# Reading a nanobody interface on CoA pyrophosphatase, mutation by mutation

The target is CoA pyrophosphatase from Gammaproteobacteria, possibly one domain of it: MSIVRRISSLLSRDRIHQPNSTYTQAAVLIGIVRAPYGEQVIFNRRASSMNNHASEICLPGGVLECVDQNSHTNAALREAKEEIGLPKENVQVIGVLESCITSQYIEVTPIVAIVRRPAEWILQTHEVEEVVELPLSSFLEVRNYRHISKSYYGREINTVSITCNSCEIWGLTAKIMRQLQQLID

The binder is a nanobody, numbered sequentially along its chain, and its starting sequence is: QVKLEESGGGLVQAGGSLRLSCAASERTFADYPSAWFRQAPGAEREFVAVINWDGSSTYYADSVKGRFTISRDNAKVTVYLQMNNLKREDTAVYFCAVNIFDNLGTKASQYDYWGQGTQVTVSS

What does the nanobody touch? In the starting model it covers a patch of the target with three arginines: Arg5 on a helix, and Arg34 and Arg116 in loops. Around them lie Ser2, Pro36 and Asn90, with Val91, Gln92 and Ile114 on strands. The binder meets this patch mostly through its first and third binding loops, CDR1 and CDR3. Asp31, Asp102 and Asp112 bring negative charge, while Phe101 brings a broad aromatic surface.

Structures here are models, and whether a mutation strengthens, weakens or maintains binding is likewise a computed judgment, not a measurement. Real binding remains unknown. Each mutant is compared with the parent sequence, the best design so far.

## 1. Pro33 and Tyr113

What does a mutant with glutamine in place of Pro33 (CDR1) and leucine in place of Tyr113 (CDR3) do? The predicted effect is negative, so the parent sequence stays. Residue 33 has no steady target contact before or after. Tyr113 lies against the target's Pro36, and Leu113 loses that contact. Elsewhere, Asp31 loses its salt bridge with Arg5, though its side chain gains a hydrogen bond to the backbone of Ser2. Losing the aromatic ring at 113 probably contributes, but the two mutations are not separated.

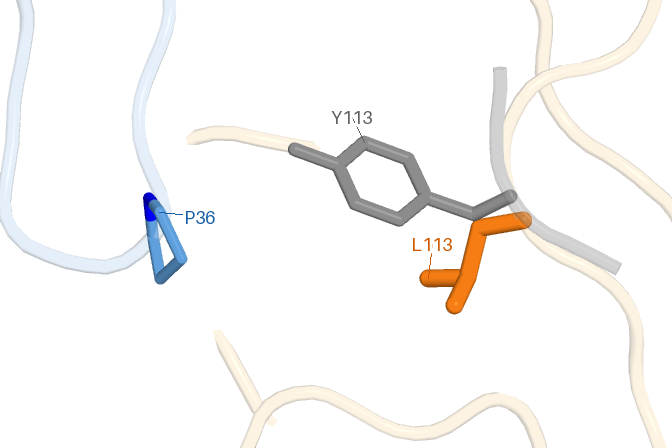
Leucine in place of Tyr113, with the old side chain gray, the new one orange and the target's Pro36 blue. Dashes in these pictures mark polar contacts in a single prediction; some don't hold up in repeat predictions, and the text doesn't count them.

## 2. Asp31 and Ile100

How does the interface respond to glutamate in place of Asp31 (CDR1) and glutamate in place of Ile100 (CDR3)? Again the predicted effect is negative, and neither mutation is kept. Asp31 forms salt bridges with the target's Arg5 and Arg34. Glu31 keeps hydrogen bonds to Ser2 but shows neither salt bridge. At 100, the backbone hydrogen bond to Arg34 survives, while the contact with Arg116 disappears. The longer side chain at 31 may suit this spot less well, even with the same charge.

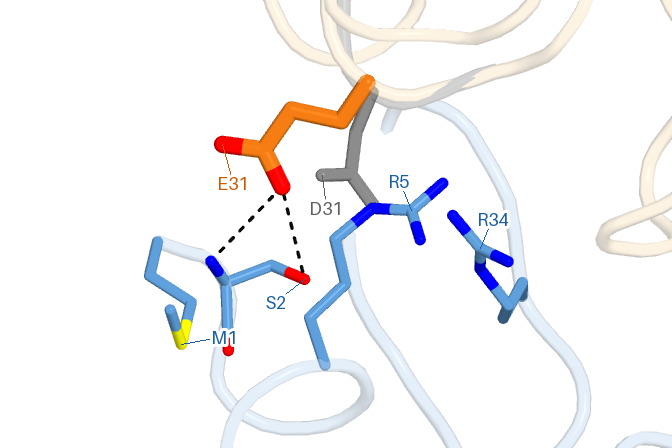
Glutamate in place of Asp31, shown with the target's Met1, Ser2, Arg5 and Arg34.

## 3. Tyr32 and Tyr113

What if two tyrosines change, with valine in place of Tyr32 (CDR1) and isoleucine in place of Tyr113 (CDR3)? The predicted effect is strongly negative, and the parent sequence remains. There, Tyr32 rests on the target's Arg34 and Tyr113 on Pro36. The mutant's binding position is not modelled reliably, so its new contacts cannot be read. Both replacements are greasy but lack an aromatic ring, a plausible reason for the drop.

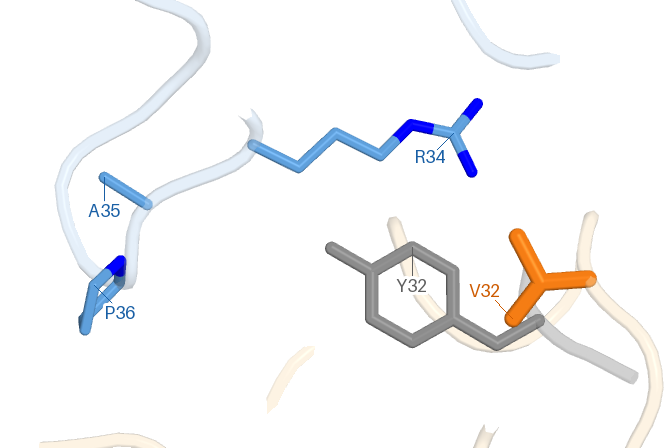
Valine in place of Tyr32, shown with the target's Arg34, Ala35 and Pro36.

## 4. Asp31 and Gln110

Can the site accept asparagine in place of Asp31 (CDR1) with aspartate in place of Gln110 (CDR3)? By prediction, the effect is strongly negative, and both mutations are dropped. In the parent sequence Asp31 pairs with the target's Arg5 and Arg34, while the backbone of Gln110 hydrogen-bonds to Arg116. Asparagine has no charge to offer those arginines, which likely hurts. The mutant has no dependable modelled position, so the part played by Asp110 is unclear.

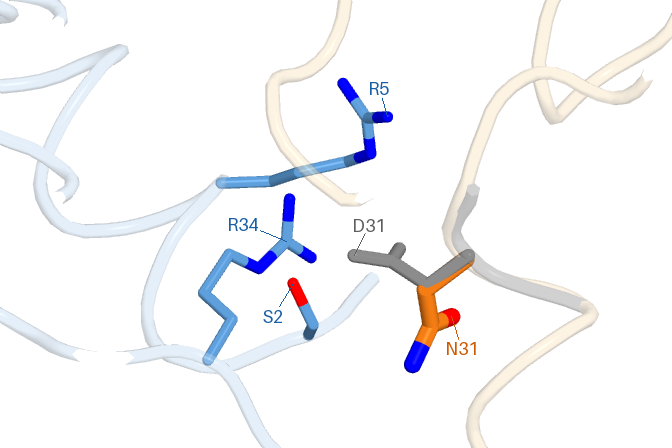
Asparagine in place of Asp31, laid onto the earlier design's pose, with the target's Ser2, Arg5 and Arg34.

## 5. Tyr32 and Phe101

What follows from glycine in place of Tyr32 (CDR1) and glutamine in place of Phe101 (CDR3)? A strongly negative predicted effect, which leaves the parent sequence unchanged. Phe101 spreads across the target's Asn90, Val91, Gln92, Ile114 and Arg116, and Tyr32 covers Arg34. Glycine has no side chain to cover anything, and glutamine is polar where phenylalanine is aromatic and greasy. Those losses probably matter, but the model places this mutant too uncertainly to divide the blame.

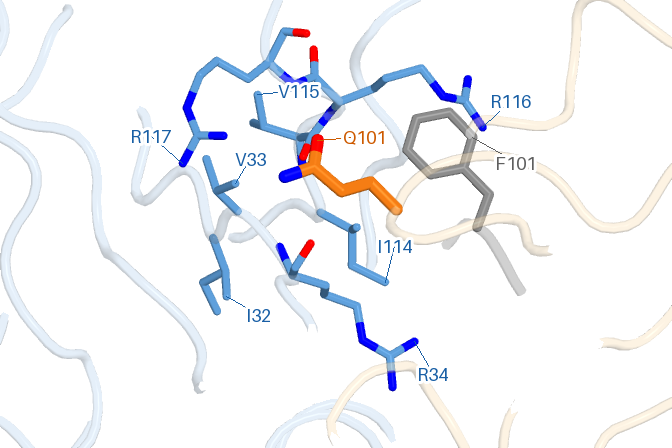
Glutamine in place of Phe101, laid onto the earlier design's pose, with the target's Ile32 to Arg34 and Ile114 to Arg117.

## 6. Thr28 and Asn99

Two polar residues shrink here: glycine in place of Thr28 (CDR1) and serine in place of Asn99 (CDR3). With what result? The predicted effect is positive, and both mutations enter the parent sequence. Direct contacts actually weaken. Thr28 gives up a hydrogen bond to the backbone of the target's Pro36, and Asn99 gives up one to Arg116. In exchange, Tyr32 reaches Pro36 and hydrogen-bonds to the backbone of Ala35, while Asp31 gains a backbone hydrogen bond to Arg34. The smaller side chains may leave room for this shift.

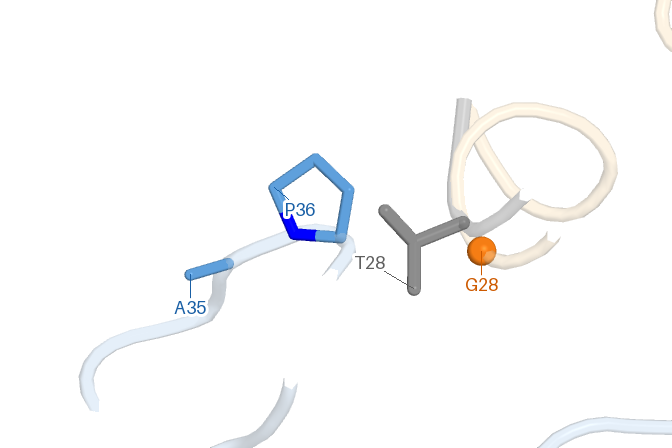
Glycine in place of Thr28, shown with the target's Ala35 and Pro36.

## 7. Phe29 and Gly105

What do isoleucine in place of Phe29 (CDR1) and asparagine in place of Gly105 (CDR3) bring? Their combined predicted effect is positive, and both are carried forward. Ile29 still rests on the target's Pro36, as one greasy side chain replaces another. Residue 105 has no steady contact either way. Elsewhere, Ile100 reaches Ile114 and the side chain of Gln110 hydrogen-bonds to Arg116, though Asp102 loses a salt bridge with Arg34. The contacts do not show which mutation helps.

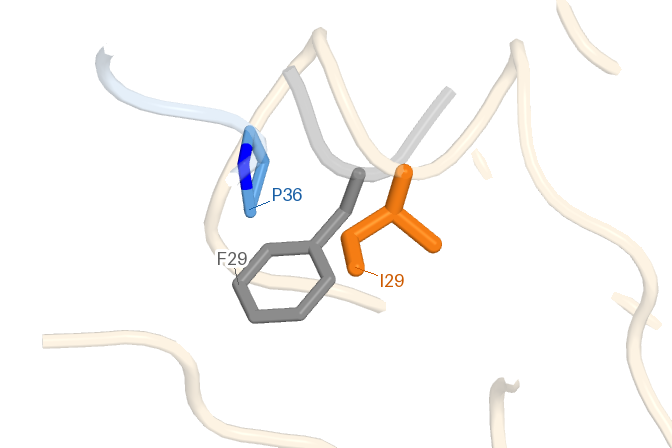
Isoleucine in place of Phe29, shown with the target's Pro36.

## 8. Pro33 and Asp102

How does the design fare with valine in place of Pro33 (CDR1) and glutamate in place of Asp102 (CDR3)? The predicted effect is strongly positive, and both mutations join the parent sequence. Asp102 has a salt bridge with the target's Arg5 and a backbone hydrogen bond to Gln92. Glu102 keeps both, then adds a salt bridge with Arg34, a hydrogen bond to Ser8 and contact with Ile114. The longer acid probably reaches more of the site. Val33 touches nothing steadily, but its share is not isolated.

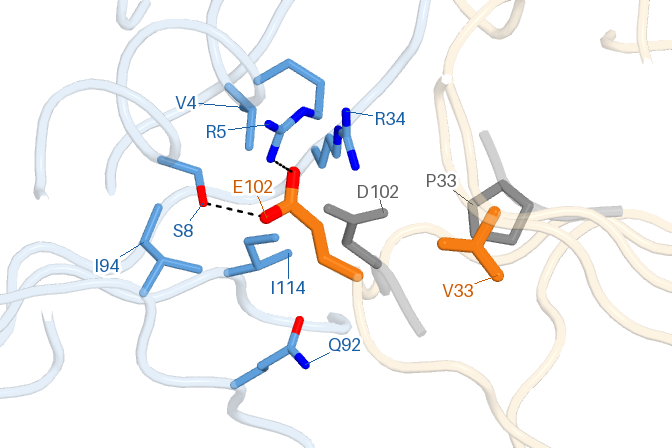
Glutamate in place of Asp102 and valine in place of Pro33, with target residues including Arg5, Ser8, Arg34, Gln92 and Ile114.

## 9. Gly28 and Glu102

What happens with methionine in place of Gly28 (CDR1) and tyrosine in place of Glu102 (CDR3)? The predicted effect is strongly negative, so Gly28 and Glu102 stay. Tyr102 is far from idle: it lies against the target's Val4, Arg5, Arg34 and Ile114, and hydrogen-bonds to the backbone of Arg5. Met28 settles on Pro36. What vanishes is Glu102's pair of salt bridges and its hydrogen bond to Ser8. Losing that negative charge between two arginines may outweigh the added contact.

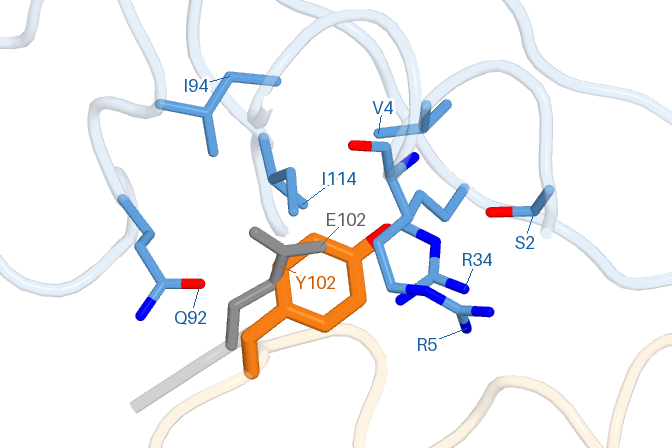
Tyrosine in place of Glu102, with target residues including Val4, Arg5, Arg34, Gln92 and Ile114.

## 10. Tyr32 and Glu102

And phenylalanine in place of Tyr32 (CDR1) with leucine in place of Glu102 (CDR3)? The predicted effect is neutral, and the parent sequence is retained. Leu102 loses the salt bridges with the target's Arg5 and Arg34 but keeps contact with Ile114. Phe32 still covers Arg34 and also reaches Ala35 and Pro36, while Asp31 regains a salt bridge with Arg5. These gains may offset the lost charge, so Glu102 is not strictly indispensable in the predictions.

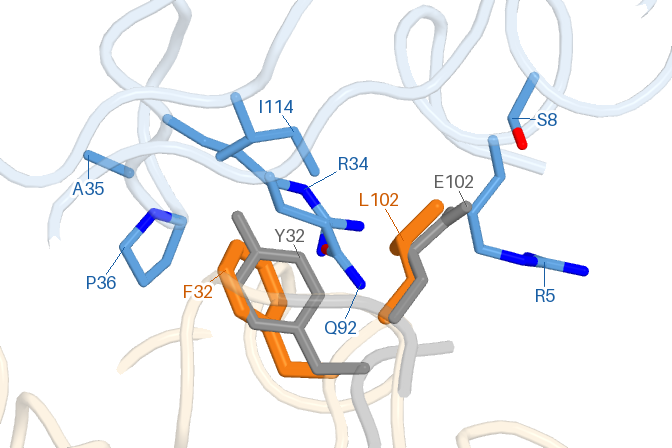
Leucine in place of Glu102 and phenylalanine in place of Tyr32, with target residues including Arg5, Arg34, Pro36 and Ile114.

## 11. Ile29 and Asp31

Does the interface tolerate tyrosine in place of Ile29 and asparagine in place of Asp31, both in CDR1? Poorly: the predicted effect is strongly negative, and neither mutation is kept. Tyr29 still rests on the target's Pro36. Asn31 touches Ser2 but loses its hydrogen bonds there, its contact with Arg5 and its salt bridge with Arg34. The missing charge at 31 is the likelier cause, though Tyr29 may contribute.

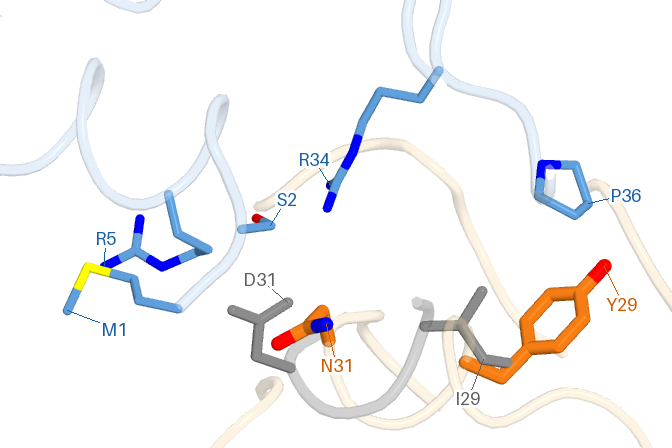
Asparagine in place of Asp31 and tyrosine in place of Ile29, with target residues including Ser2, Arg5, Arg34 and Pro36.

## 12. Glu102 and Gln110

What is the result of aspartate in place of Glu102 and glutamate in place of Gln110, both in CDR3? The predicted effect is strongly negative; the parent sequence holds. Asp102 keeps salt bridges with the target's Arg5 and Arg34, but loses the hydrogen bond to Ser8 and the contact with Ile114. Glu110 even gains a salt bridge with Arg116. The shorter acid at 102 may simply reach less, and the new charge at 110 does not visibly compensate.

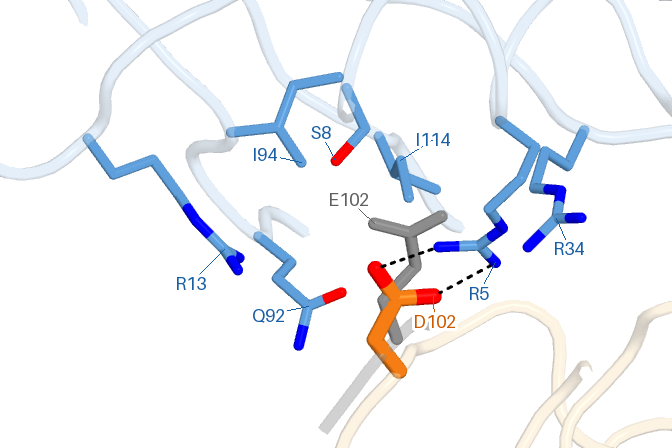
Aspartate in place of Glu102, from the mutant with Glu110, with target residues including Arg5, Ser8, Arg34 and Ile114.

## 13. Glu102 and Asp112

How about aspartate in place of Glu102 beside glutamate in place of Asp112, again both in CDR3? Once more the predicted effect is strongly negative, and nothing is carried forward. Asp102 loses the same contacts with the target's Ser8 and Ile114. Glu112 retains both the salt bridge and the close contact with Arg116, so its contacts explain nothing. The shorter side chain at 102 is a reasonable suspect, not a proven one.

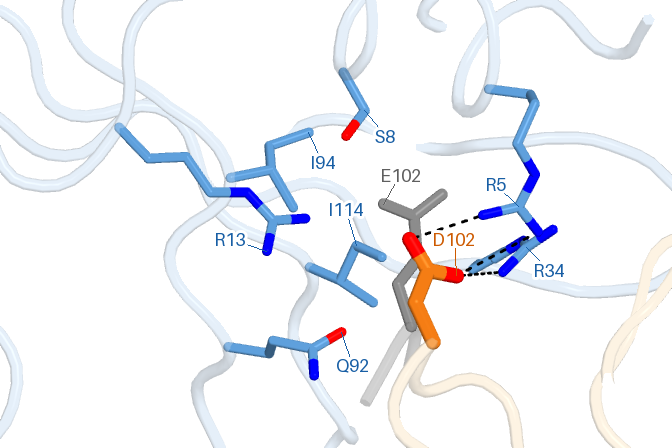
Aspartate in place of Glu102, from the mutant with Glu112, with target residues including Arg5, Ser8, Arg34 and Ile114.

## 14. Asp112 and Tyr113

What becomes of the design with glycine in place of Asp112 and glutamate in place of Tyr113, neighbors in CDR3? The predicted effect is strongly negative, and the parent sequence stands. Asp112 forms a salt bridge with the target's Arg116; Tyr113 only grazes Pro36. Glycine removes the charge that Arg116 pairs with, a likely cost. The mutant's position is not modelled dependably, so the role of Glu113 stays open.

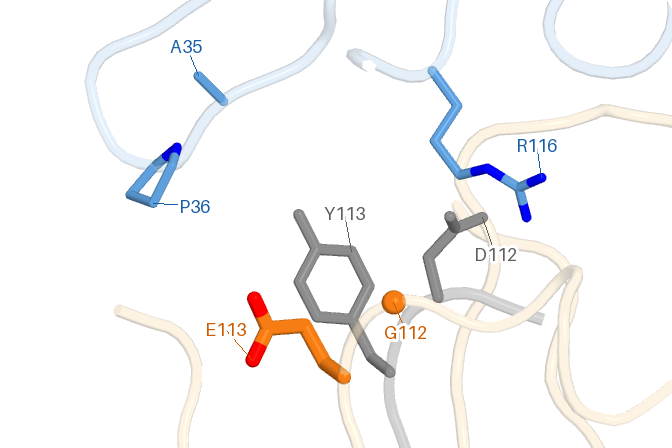
Glycine in place of Asp112 and glutamate in place of Tyr113, shown with the target's Ala35, Pro36 and Arg116.

## 15. Gly28 and Tyr32

Finally, what do serine in place of Gly28 and isoleucine in place of Tyr32, both in CDR1, change? The predicted effect is strongly negative, and both are discarded. Ser28 makes only slight contact with the target's Ala35 and Pro36. Ile32 still covers Arg34, but without an aromatic ring. Nearby, Asp31 loses its hydrogen bonds to Ser2 and its contact with Arg5. The lost ring may matter, yet Ser28 cannot be cleared.

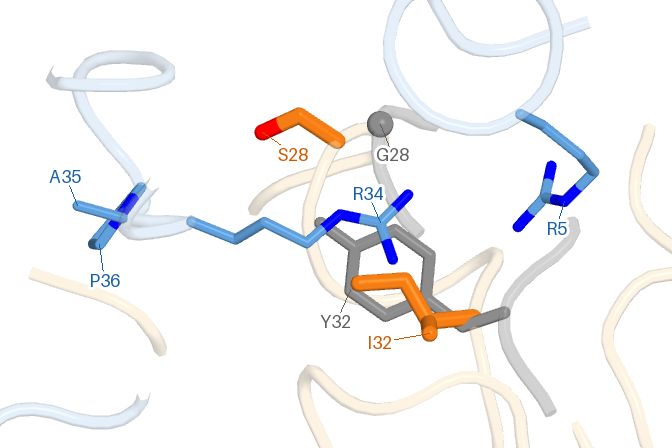
Isoleucine in place of Tyr32 and serine in place of Gly28, shown with the target's Arg5, Arg34, Ala35 and Pro36.

## Which design is best overall?

It is the mutant from question 8, which carries Gly28, Ile29, Val33, Glu102, Ser99 and Asn105. Its predicted gain over the start is large: QVKLEESGGGLVQAGGSLRLSCAASERGIADYVSAWFRQAPGAEREFVAVINWDGSSTYYADSVKGRFTISRDNAKVTVYLQMNNLKREDTAVYFCAVSIFENLNTKASQYDYWGQGTQVTVSS

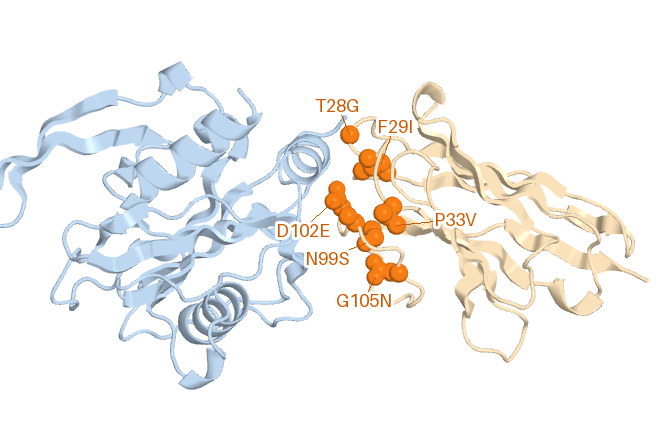
The whole final complex, with the target pale blue, the binder pale orange and the side chains that differ from the start as orange spheres.

## What does this target want from a binder?

The predictions favor negative charge placed among the target's arginines, with side chains of the right length. At 31, aspartate is favored: both asparagine mutants and the glutamate mutant do worse. At 102, glutamate is favored. Aspartate and tyrosine appear only in weaker mutants, while leucine holds level alongside Phe32. At 112, aspartate facing Arg116 is the safe choice, since glycine and glutamate both appear in much weaker mutants.

Aromatic surface matters too. Position 32 favors tyrosine, with phenylalanine apparently tolerated; valine, glycine and isoleucine all come with strong losses. Phe101 covers the strands and Arg116, and its one polar replacement fares badly. Tyr113 is best left alone, despite its light contact with Pro36.

Around these anchors, Gly28 and Ile29 belong to the best design, and Gln110 is better kept than made acidic. What should be avoided is trading the charge at 31 for a neutral side chain, or the ring at 32 for a non-aromatic one. Because mutations always come in pairs, each lesson is a lead, not a proof.